Designing a minibinder against a DUF177 domain-containing protein

How does a small protein grip a surface that is both oily and charged? The site on our target, a DUF177 domain-containing protein from Hyphomicrobiales, sets nonpolar side chains among aspartates and glutamates. Covering the former releases water favorably, but covering the latter is costly unless they find new polar partners.

The target sequence: MTAASDALLSRPIAVADVPAAGLEVTVEASEAERAELARCFGTGPIDRLVGSFSLTGTSERIHVTGIVEAGLIQTCVVTLEPFATNMREEVDVTFMSTPALERWRAAFEEPEAGETPAEDEPDEIVGGAVDLGAVTAEFFALGLDPYPRKPGAQFQYEGGDDGKTSPFAVLKNLPRREGQ

The starting binder, a helical design of 69 residues: RVERLYRRLMRLLNGGGLFSPERVRFYRRIFRRLERRFEKAESPYAKEAIIKQMEFLFENLAKDARESQ

This is the structural model for those sequences.
């Protein structure tokens, strides 16, 4: 059995089920799915992970916009203490059928068009579906801080003297910002 | 050295069949998005932060691969 599970988070939406007027979808990861994601990406517990999406377009081209939000525990790289943090990533991606994607690529190489692609290369529709669970997990990963720090941890350095301040501390009491 | 890290990623993902096609696409999309962010980043600090994100994700993926053996 491989270490990777078959599905970290999967919520496929058949492109045929997307109405002409569009579709609103909310993805909420279960406790088991959050536990597996935390293990996979080396975080502390994830206490919520939600993707809220709007899908528009046709079976050849689906535009997905929305927001991925999560609350999780991470370990501060400075203090080594666990702390709660939140993340939010905006989602704006395009999925294309394989033939549409091939046409997109060909248009990029056709100088006669005079147009250049304004966007990143679209993702591919696989099996006639867009997996919004995968999108949720992908953008969660993009929003992870590889070096998490508790608020305020970076500036505080103690030289082992709780009752004393560094020689530099005297200068910190001056009104530096405005008195300059 | 984004290209070198990407090639190492692809070699790891495609080697030995350790990951399903869905998992390979999942990681490929993440790294492609990070690569695009790297290309658009305006400062050396932003570029370095993105490289660190890529290295972090690669290290987690490599640990997964070793444990699955």
């Amino acid at each position: 059995m491989t270490a990777a599970s078959d599905a970290l988070l999967s919520r496929p939406i058949a492109v045929a089920d997307v109405p002409a007027a569009g579709l609103e979808v909310t993805v909420e990861a279960s406790e088991a799915e959050r536990a597996e994601l935390a293990r996979c990406f080396g975080t502390g517990p994830i206490d919520r992970l939600v993707g809220s999406f709007s899908l528009t377009g046709t079976s050849e081209r689906i535009h997905v916009t929305g927001i991925v939000e999560a609350g999780l525990i991470q370990t501060c790289v400075v203090t080594l203490e666990p702390f709660a943090t939140n993340m939010r990533e905006e989602v704006d991606v395009t999925f294309m059928s394989t033939p549409a994607l091939e046409r997109w690529r060909a248009a990029f190489e056709e100088p006669e068009a005079g147009e250049t692609p304004a966007e990143d290369e679209p993702d591919e529709i696989v099996g006639g579906a867009v997996d919004l669970g995968a999108v949720t997990a992908e953008f969660f990963a993009l929003g992870l801080d590889p070096y998490p720090r508790k608020p305020g941890a970076q500036f505080q350095y103690e030289g082992g003297d709780d009752g004393k301040t560094s020689p530099f501390a005297v200068l910190k009491n001056l009104p530096r910002r405005e008195g300059q | 050295r984004v290209e070198r890290l990407y090639r190492r990623l692809m070699r790891l993902l495609n080697g030995g069949g350790l990951f399903s096609p869905e998992r390979v696409r999942f990681y490929r999309r993440i790294f492609r998005r990070l690569e695009r962010r790297f290309e658009k980043a305006e400062s050396p600090y932003a570029k370095e932060a993105i490289i660190k994100q890529m290295e972090f994700l690669f290290e987690n993926l490599a640990k997964d691969a070793r444990e699955s053996q």

Every structure and outcome here is computed, and none is measured. Each round compares a variant with the best design so far.

We begin with F26V. In the binder's second helix, F26 rests against target L8, F41, A137 and E138. Is F26V likely to strengthen binding?

Prediction: Yes, likely. Valine sits against target A134 and E138, while binder Y27 reaches target L8 and binder N60 reaches target G42. A smaller side chain may let its neighbors settle, even though binder R23 comes near the like charge of target R39. F26V is carried forward.

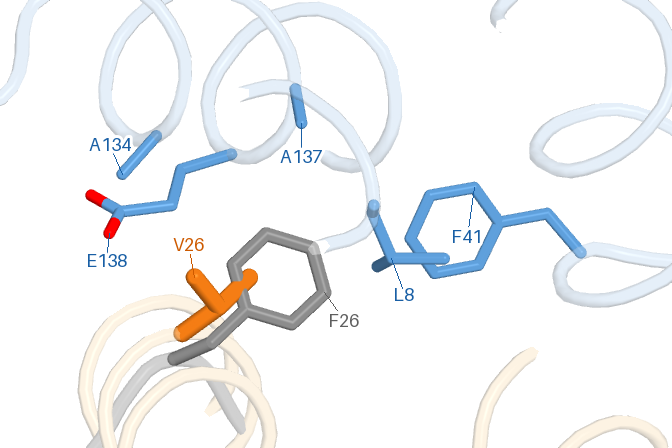
F26V with target L8, F41, A134, A137 and E138; the old side chain is gray, the new one orange and the target residues blue. These views use one predicted model apiece and draw its polar contacts as dashes; the text follows the consensus of the predictions, so the two can differ.

Next, F58V alters a residue in the binder's third helix that has no lasting contact with the target. What is its effect on binding?

Prediction: Positive, and strongly so. Valine makes no lasting contact either. Binder Q53 gains a hydrogen bond to the backbone of target L144, while binder Y27, F56 and N60 lose some packing. The contacts do not readily explain so large a gain, though the helix may sit differently. F58V is kept.

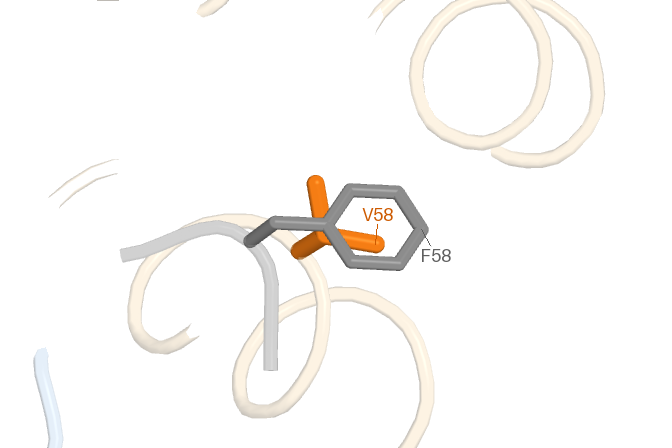
F58V, with no target residue near enough to be drawn.

Near the end of that helix, binder E67 grazes target R39. Would E67D disrupt binding?

Prediction: No, binding looks undisturbed. The shorter acid loses that faint contact, which probably contributes little. We keep E67.

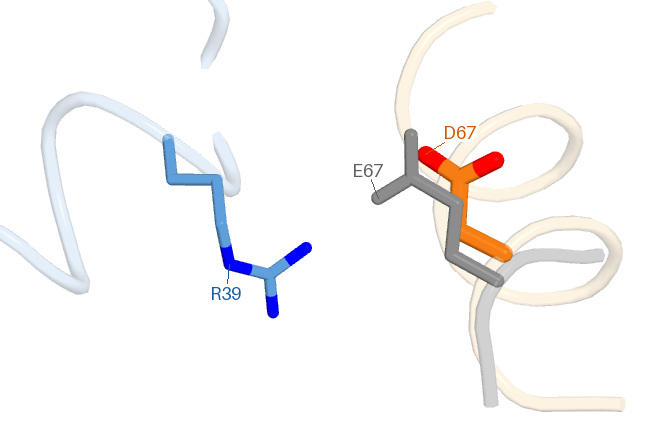
E67D with target R39.

In the second helix, binder R37 forms a salt bridge with target E89, lies against target L142 and hydrogen-bonds to that leucine's backbone. True or false: R37D would outperform the best design so far.

Prediction: False, it would underperform by a wide margin. No reliable bound arrangement emerges, so we cannot describe new contacts. Plausibly, aspartate is repelled by target E89, and its side chain cannot donate the hydrogen bond. R37 stays.

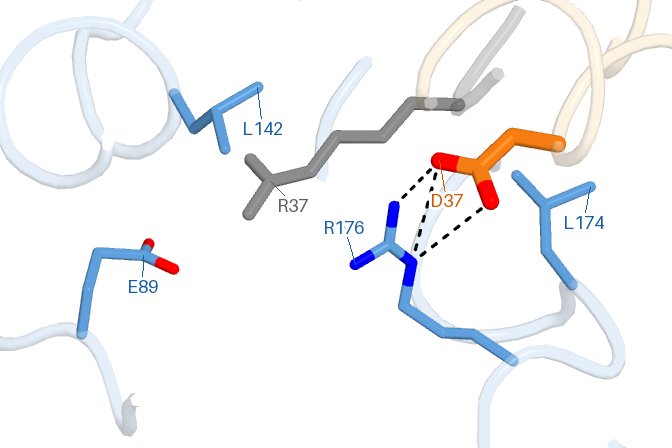
R37D with target E89, L142, L174 and R176.

Now take two substitutions together. Binder E35, in the second helix, does not engage the target, while binder D64, in the third, forms a salt bridge with target R39. What happens to affinity with E35R and D64E?

Prediction: Affinity holds steady. Binder R35 finds no partner, and E64 preserves the salt bridge but approaches the negative charge of target E36. The longer acid seems to offer no new attraction. The pair is set aside.

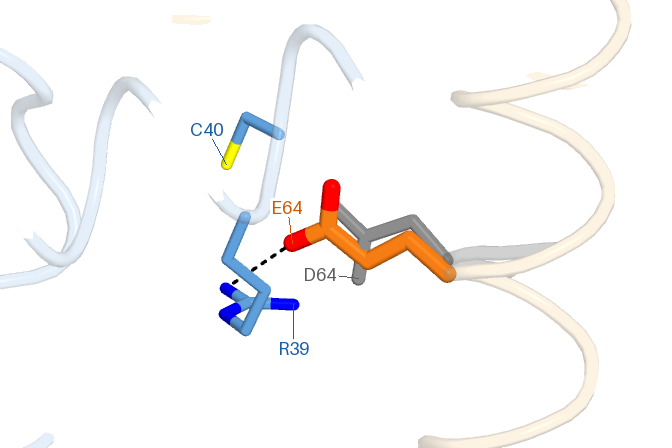
D64E with target R39 and C40.

This round pairs E35R with S68R, at the tip of the third helix. Neither original residue has a persistent target contact. Is the pair likely to strengthen binding?

Prediction: Yes, likely. Binder R68 forms a salt bridge with target D6, despite lying near target R39, and binder S20 now also rests on D6. Binder R35 remains unengaged. The new bridge is a plausible cause, but neither substitution is tested alone, so the gain belongs to the pair. Both are carried forward.

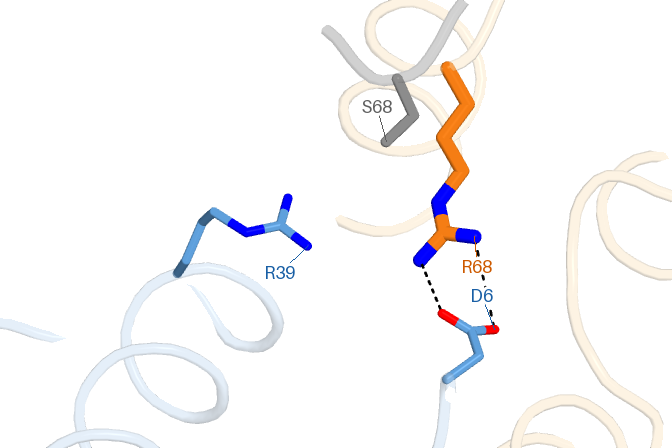
S68R with target D6 and R39.

R37Y puts an aromatic ring where the binder's arginine meets target E89 and L142. What does it do to binding?

Prediction: Negative, and markedly so. Tyrosine only brushes target L142, and the salt bridge is gone. Binder R29 and N60 also lose their hydrogen bonds to the backbones of target E124 and F41. Apparently bulk and a hydroxyl cannot replace a flexible, positive side chain. R37 stays.

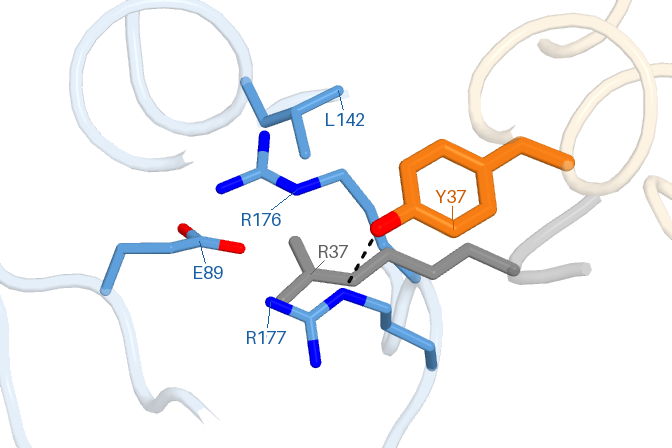
R37Y with target E89, L142, R176 and R177.

Also in the second helix, binder R25 lies against target V126, and binder E39 against target T116. Would R25K with E39D, which preserves both charges, disrupt binding?

Prediction: Yes, binding is weakened. Lysine loses hold of target V126, and aspartate scarcely reaches target T116. Binder R29 loses contacts with target D123 and E124, while binder R36 trades a backbone hydrogen bond from target P117 to E121. Shape and reach may matter beyond charge, though we cannot say which substitution is responsible. Neither is kept.

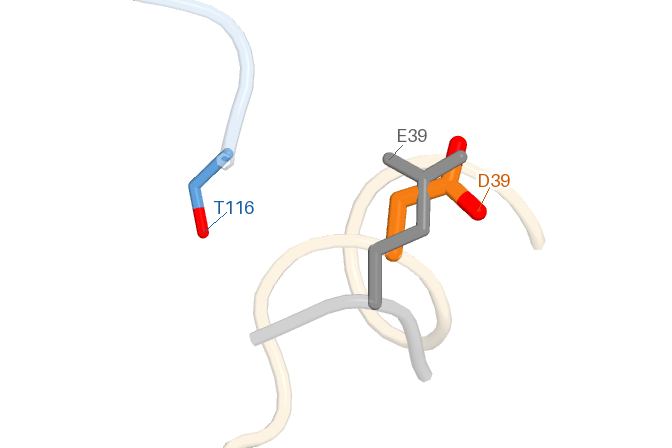
E39D with target T116.

In the third helix, binder A49 lightly touches target P146 and Y147. True or false: A49R would bind better than the best design so far.

Prediction: False, the two would tie. Arginine lies against both residues and forms a salt bridge with target D145. Perhaps the cost of ordering and desolvating a long side chain cancels the benefit. A49 remains.

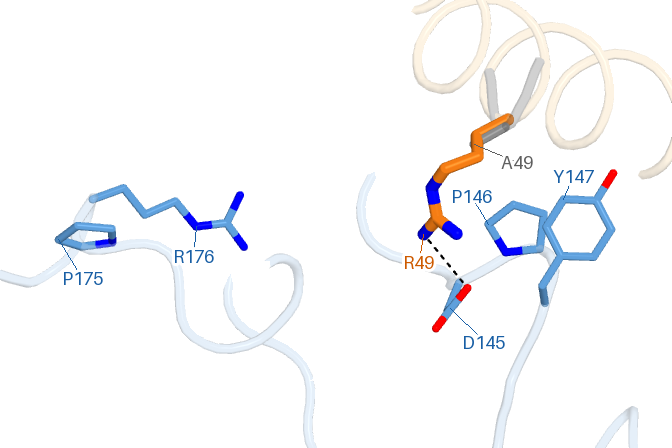
A49R with target D145, P146, Y147, P175 and R176.

Next door, binder E48 skims target Y147. What happens to affinity when E48V is introduced?

Prediction: Affinity holds steady. Valine touches the same ring just as faintly, suggesting that this peripheral position does not need its charge. E48 remains.

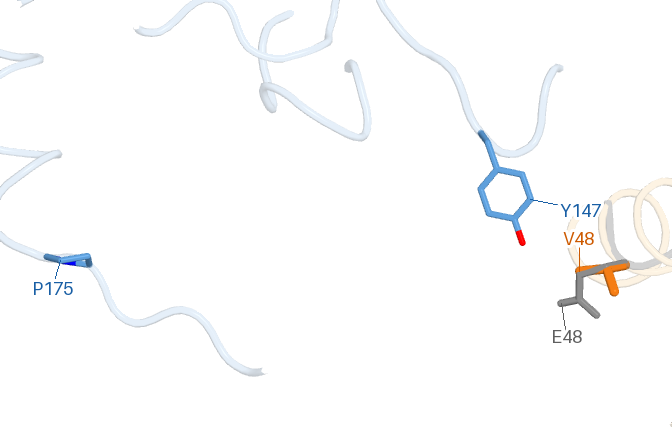
E48V with target Y147 and P175.

Further along the third helix, binder F56 rests on target P146. Is F56M likely to strengthen binding?

Prediction: No, it is probably neutral. Methionine covers the same proline, so a flexible nonpolar chain appears to serve as well as a ring. We keep F56.

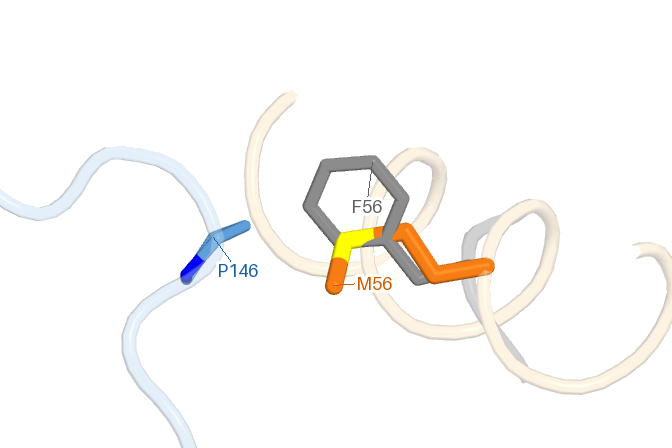
F56M with target P146.

R37L offers a purely nonpolar side chain in place of the binder arginine that pairs with target E89 and leans on target L142. Its effect on binding?

Prediction: Negative. Leucine keeps no stable target contact. Binder R29 loses its hydrogen bond to target E124, and binder F56 shifts from target P146 to F41 and G42. The drop is smaller than with aspartate or tyrosine, but all three point to a need for arginine's reach and polar tip. R37 stays.

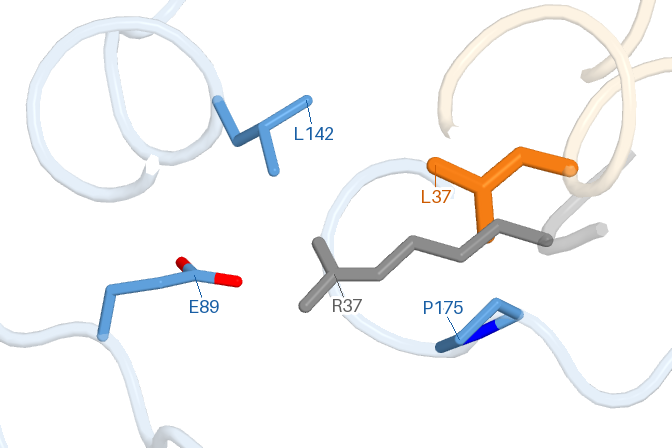
R37L with target E89, L142 and P175.

In the loop before the second helix, binder S20 touches target D6 and hydrogen-bonds to it through both side chain and backbone. Would S20A disrupt binding?

Prediction: No, binding looks undisturbed. Alanine retains the backbone bond and nestles against target A3 and D6, so the hydroxyl seems dispensable. With nothing gained, S20 remains.

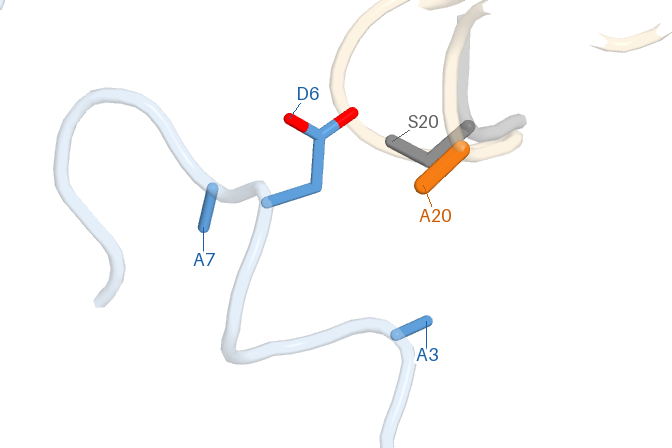
S20A with target A3, D6 and A7.

Binder V26 now contacts target L8, A134 and E138, and binder F56 still covers target P146. True or false: V26M with F56I would outperform the best design so far.

Prediction: False, they would tie. Methionine meets target L8, F41 and E138, and isoleucine stays on the proline. Binder Y27 loses contact with target F41, and binder R23 loses its salt bridge to target E36. Gains and losses may balance. Neither substitution is kept.

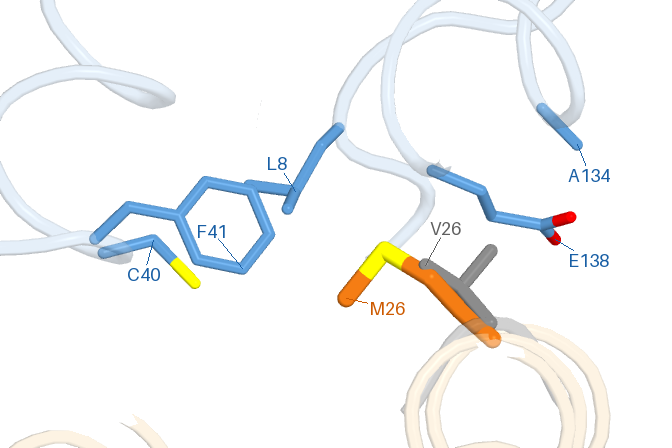
V26M with target L8, C40, F41, A134 and E138.

Early in the third helix, binder Y45 has no regular partner on the target. What happens to affinity with Y45K?

Prediction: Affinity stays about the same. Lysine finds no partner either, which probably explains the tolerance, although binder K52 slips off target P146. Y45 remains.

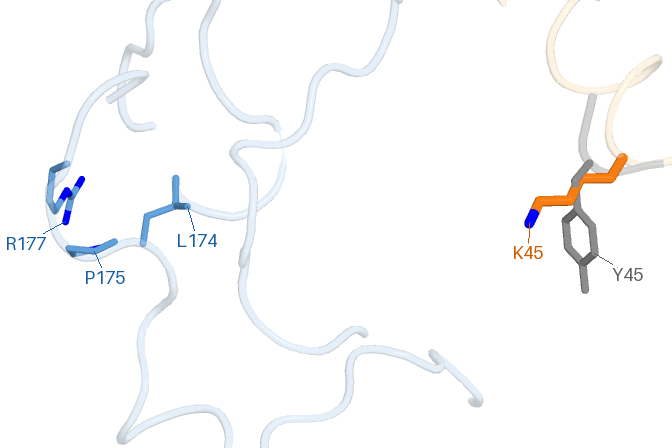
Y45K with target L174, P175 and R177.

In the best design so far, binder K52 lies along target P146 and Y147. Is K52G, which removes this side chain from the third helix, likely to strengthen binding?

Prediction: No, it is probably neutral. Glycine hardly reaches either residue, while binder F56 picks up target G42. The lysine's packing may be worth little, or be offset by that adjustment. We keep K52.

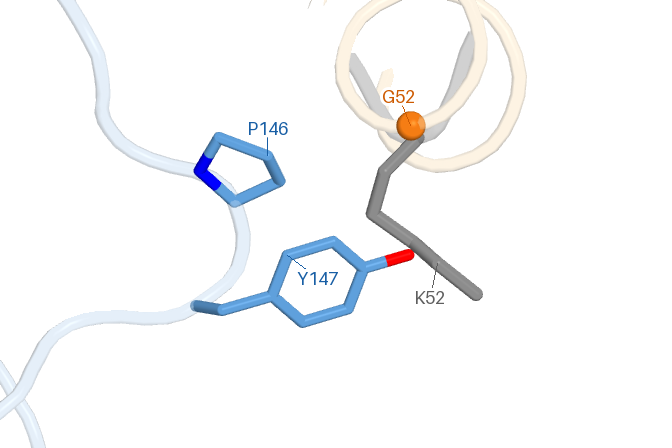
K52G with target P146 and Y147.

Binder M10, in the first helix, makes no sustained target contact, and binder A49 only grazes target P146 and Y147. How does M10E with A49Y affect binding?

Prediction: Neutral. Binder E10 stays unengaged, while tyrosine lies against target D145, P146, Y147 and Q180 and hydrogen-bonds to D145 and Q180. These richer contacts do not explain the tie. They may add little, as with A49R, or M10E may mask a benefit. Neither is kept.

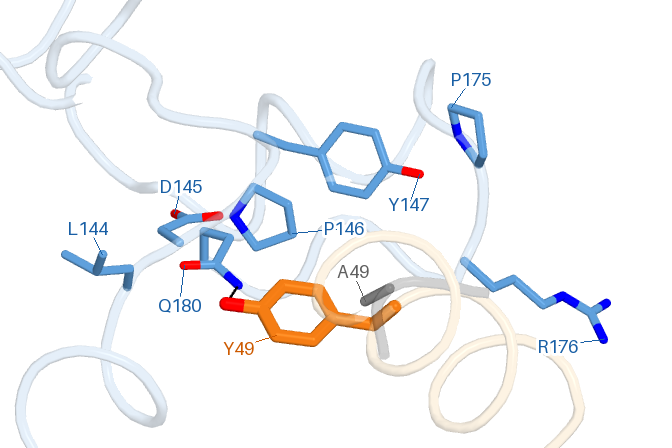
A49Y with target residues including D145, P146, Y147 and Q180.

The best design overall carries F26V, E35R, F58V and S68R. It is predicted to bind far better than the start, with a confidently modelled interface.

Its sequence: RVERLYRRLMRLLNGGGLFSPERVRVYRRIFRRLRRRFEKAESPYAKEAIIKQMEFLVENLAKDARERQ

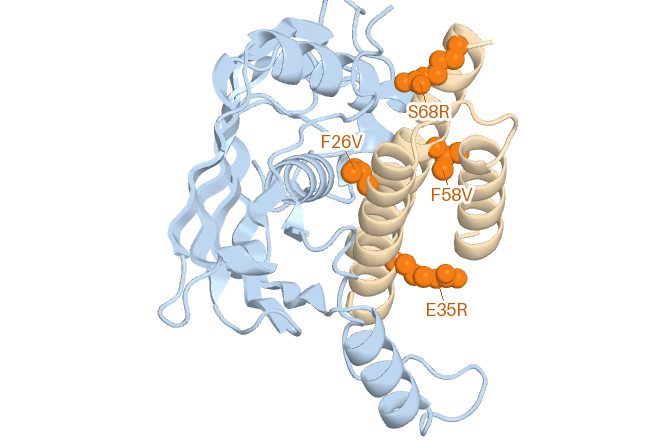
The final complex, with the target pale blue, the binder pale orange and the side chains that differ from the start as orange spheres.

So what does this target want? The predictions favor a second helix that presents arginines to the target's acids. The clearest case is binder R37, which reaches target E89 and the backbone of L142. Binder R32, R33 and R36, untested here, pair with the target's D120, D123 and E138 cluster. Alongside them, binder V26, Y27, I30, L34 and L57 cover the nonpolar patch around target L8, F41 and L142, while binder R29, Q53 and N60 hydrogen-bond to the target backbone.

The predictions also favor valine over phenylalanine at binder positions 26 and 58, and arginines at 35 and 68 taken together, the latter reaching target D6. Binder position 56 accepts each nonpolar side chain tried, and extra contacts around target P146 and Y147 bring no evident gain. What they disfavor is an acidic, aromatic or aliphatic replacement for binder R37, and shortening binder R25 and E39 together, even with their charges preserved.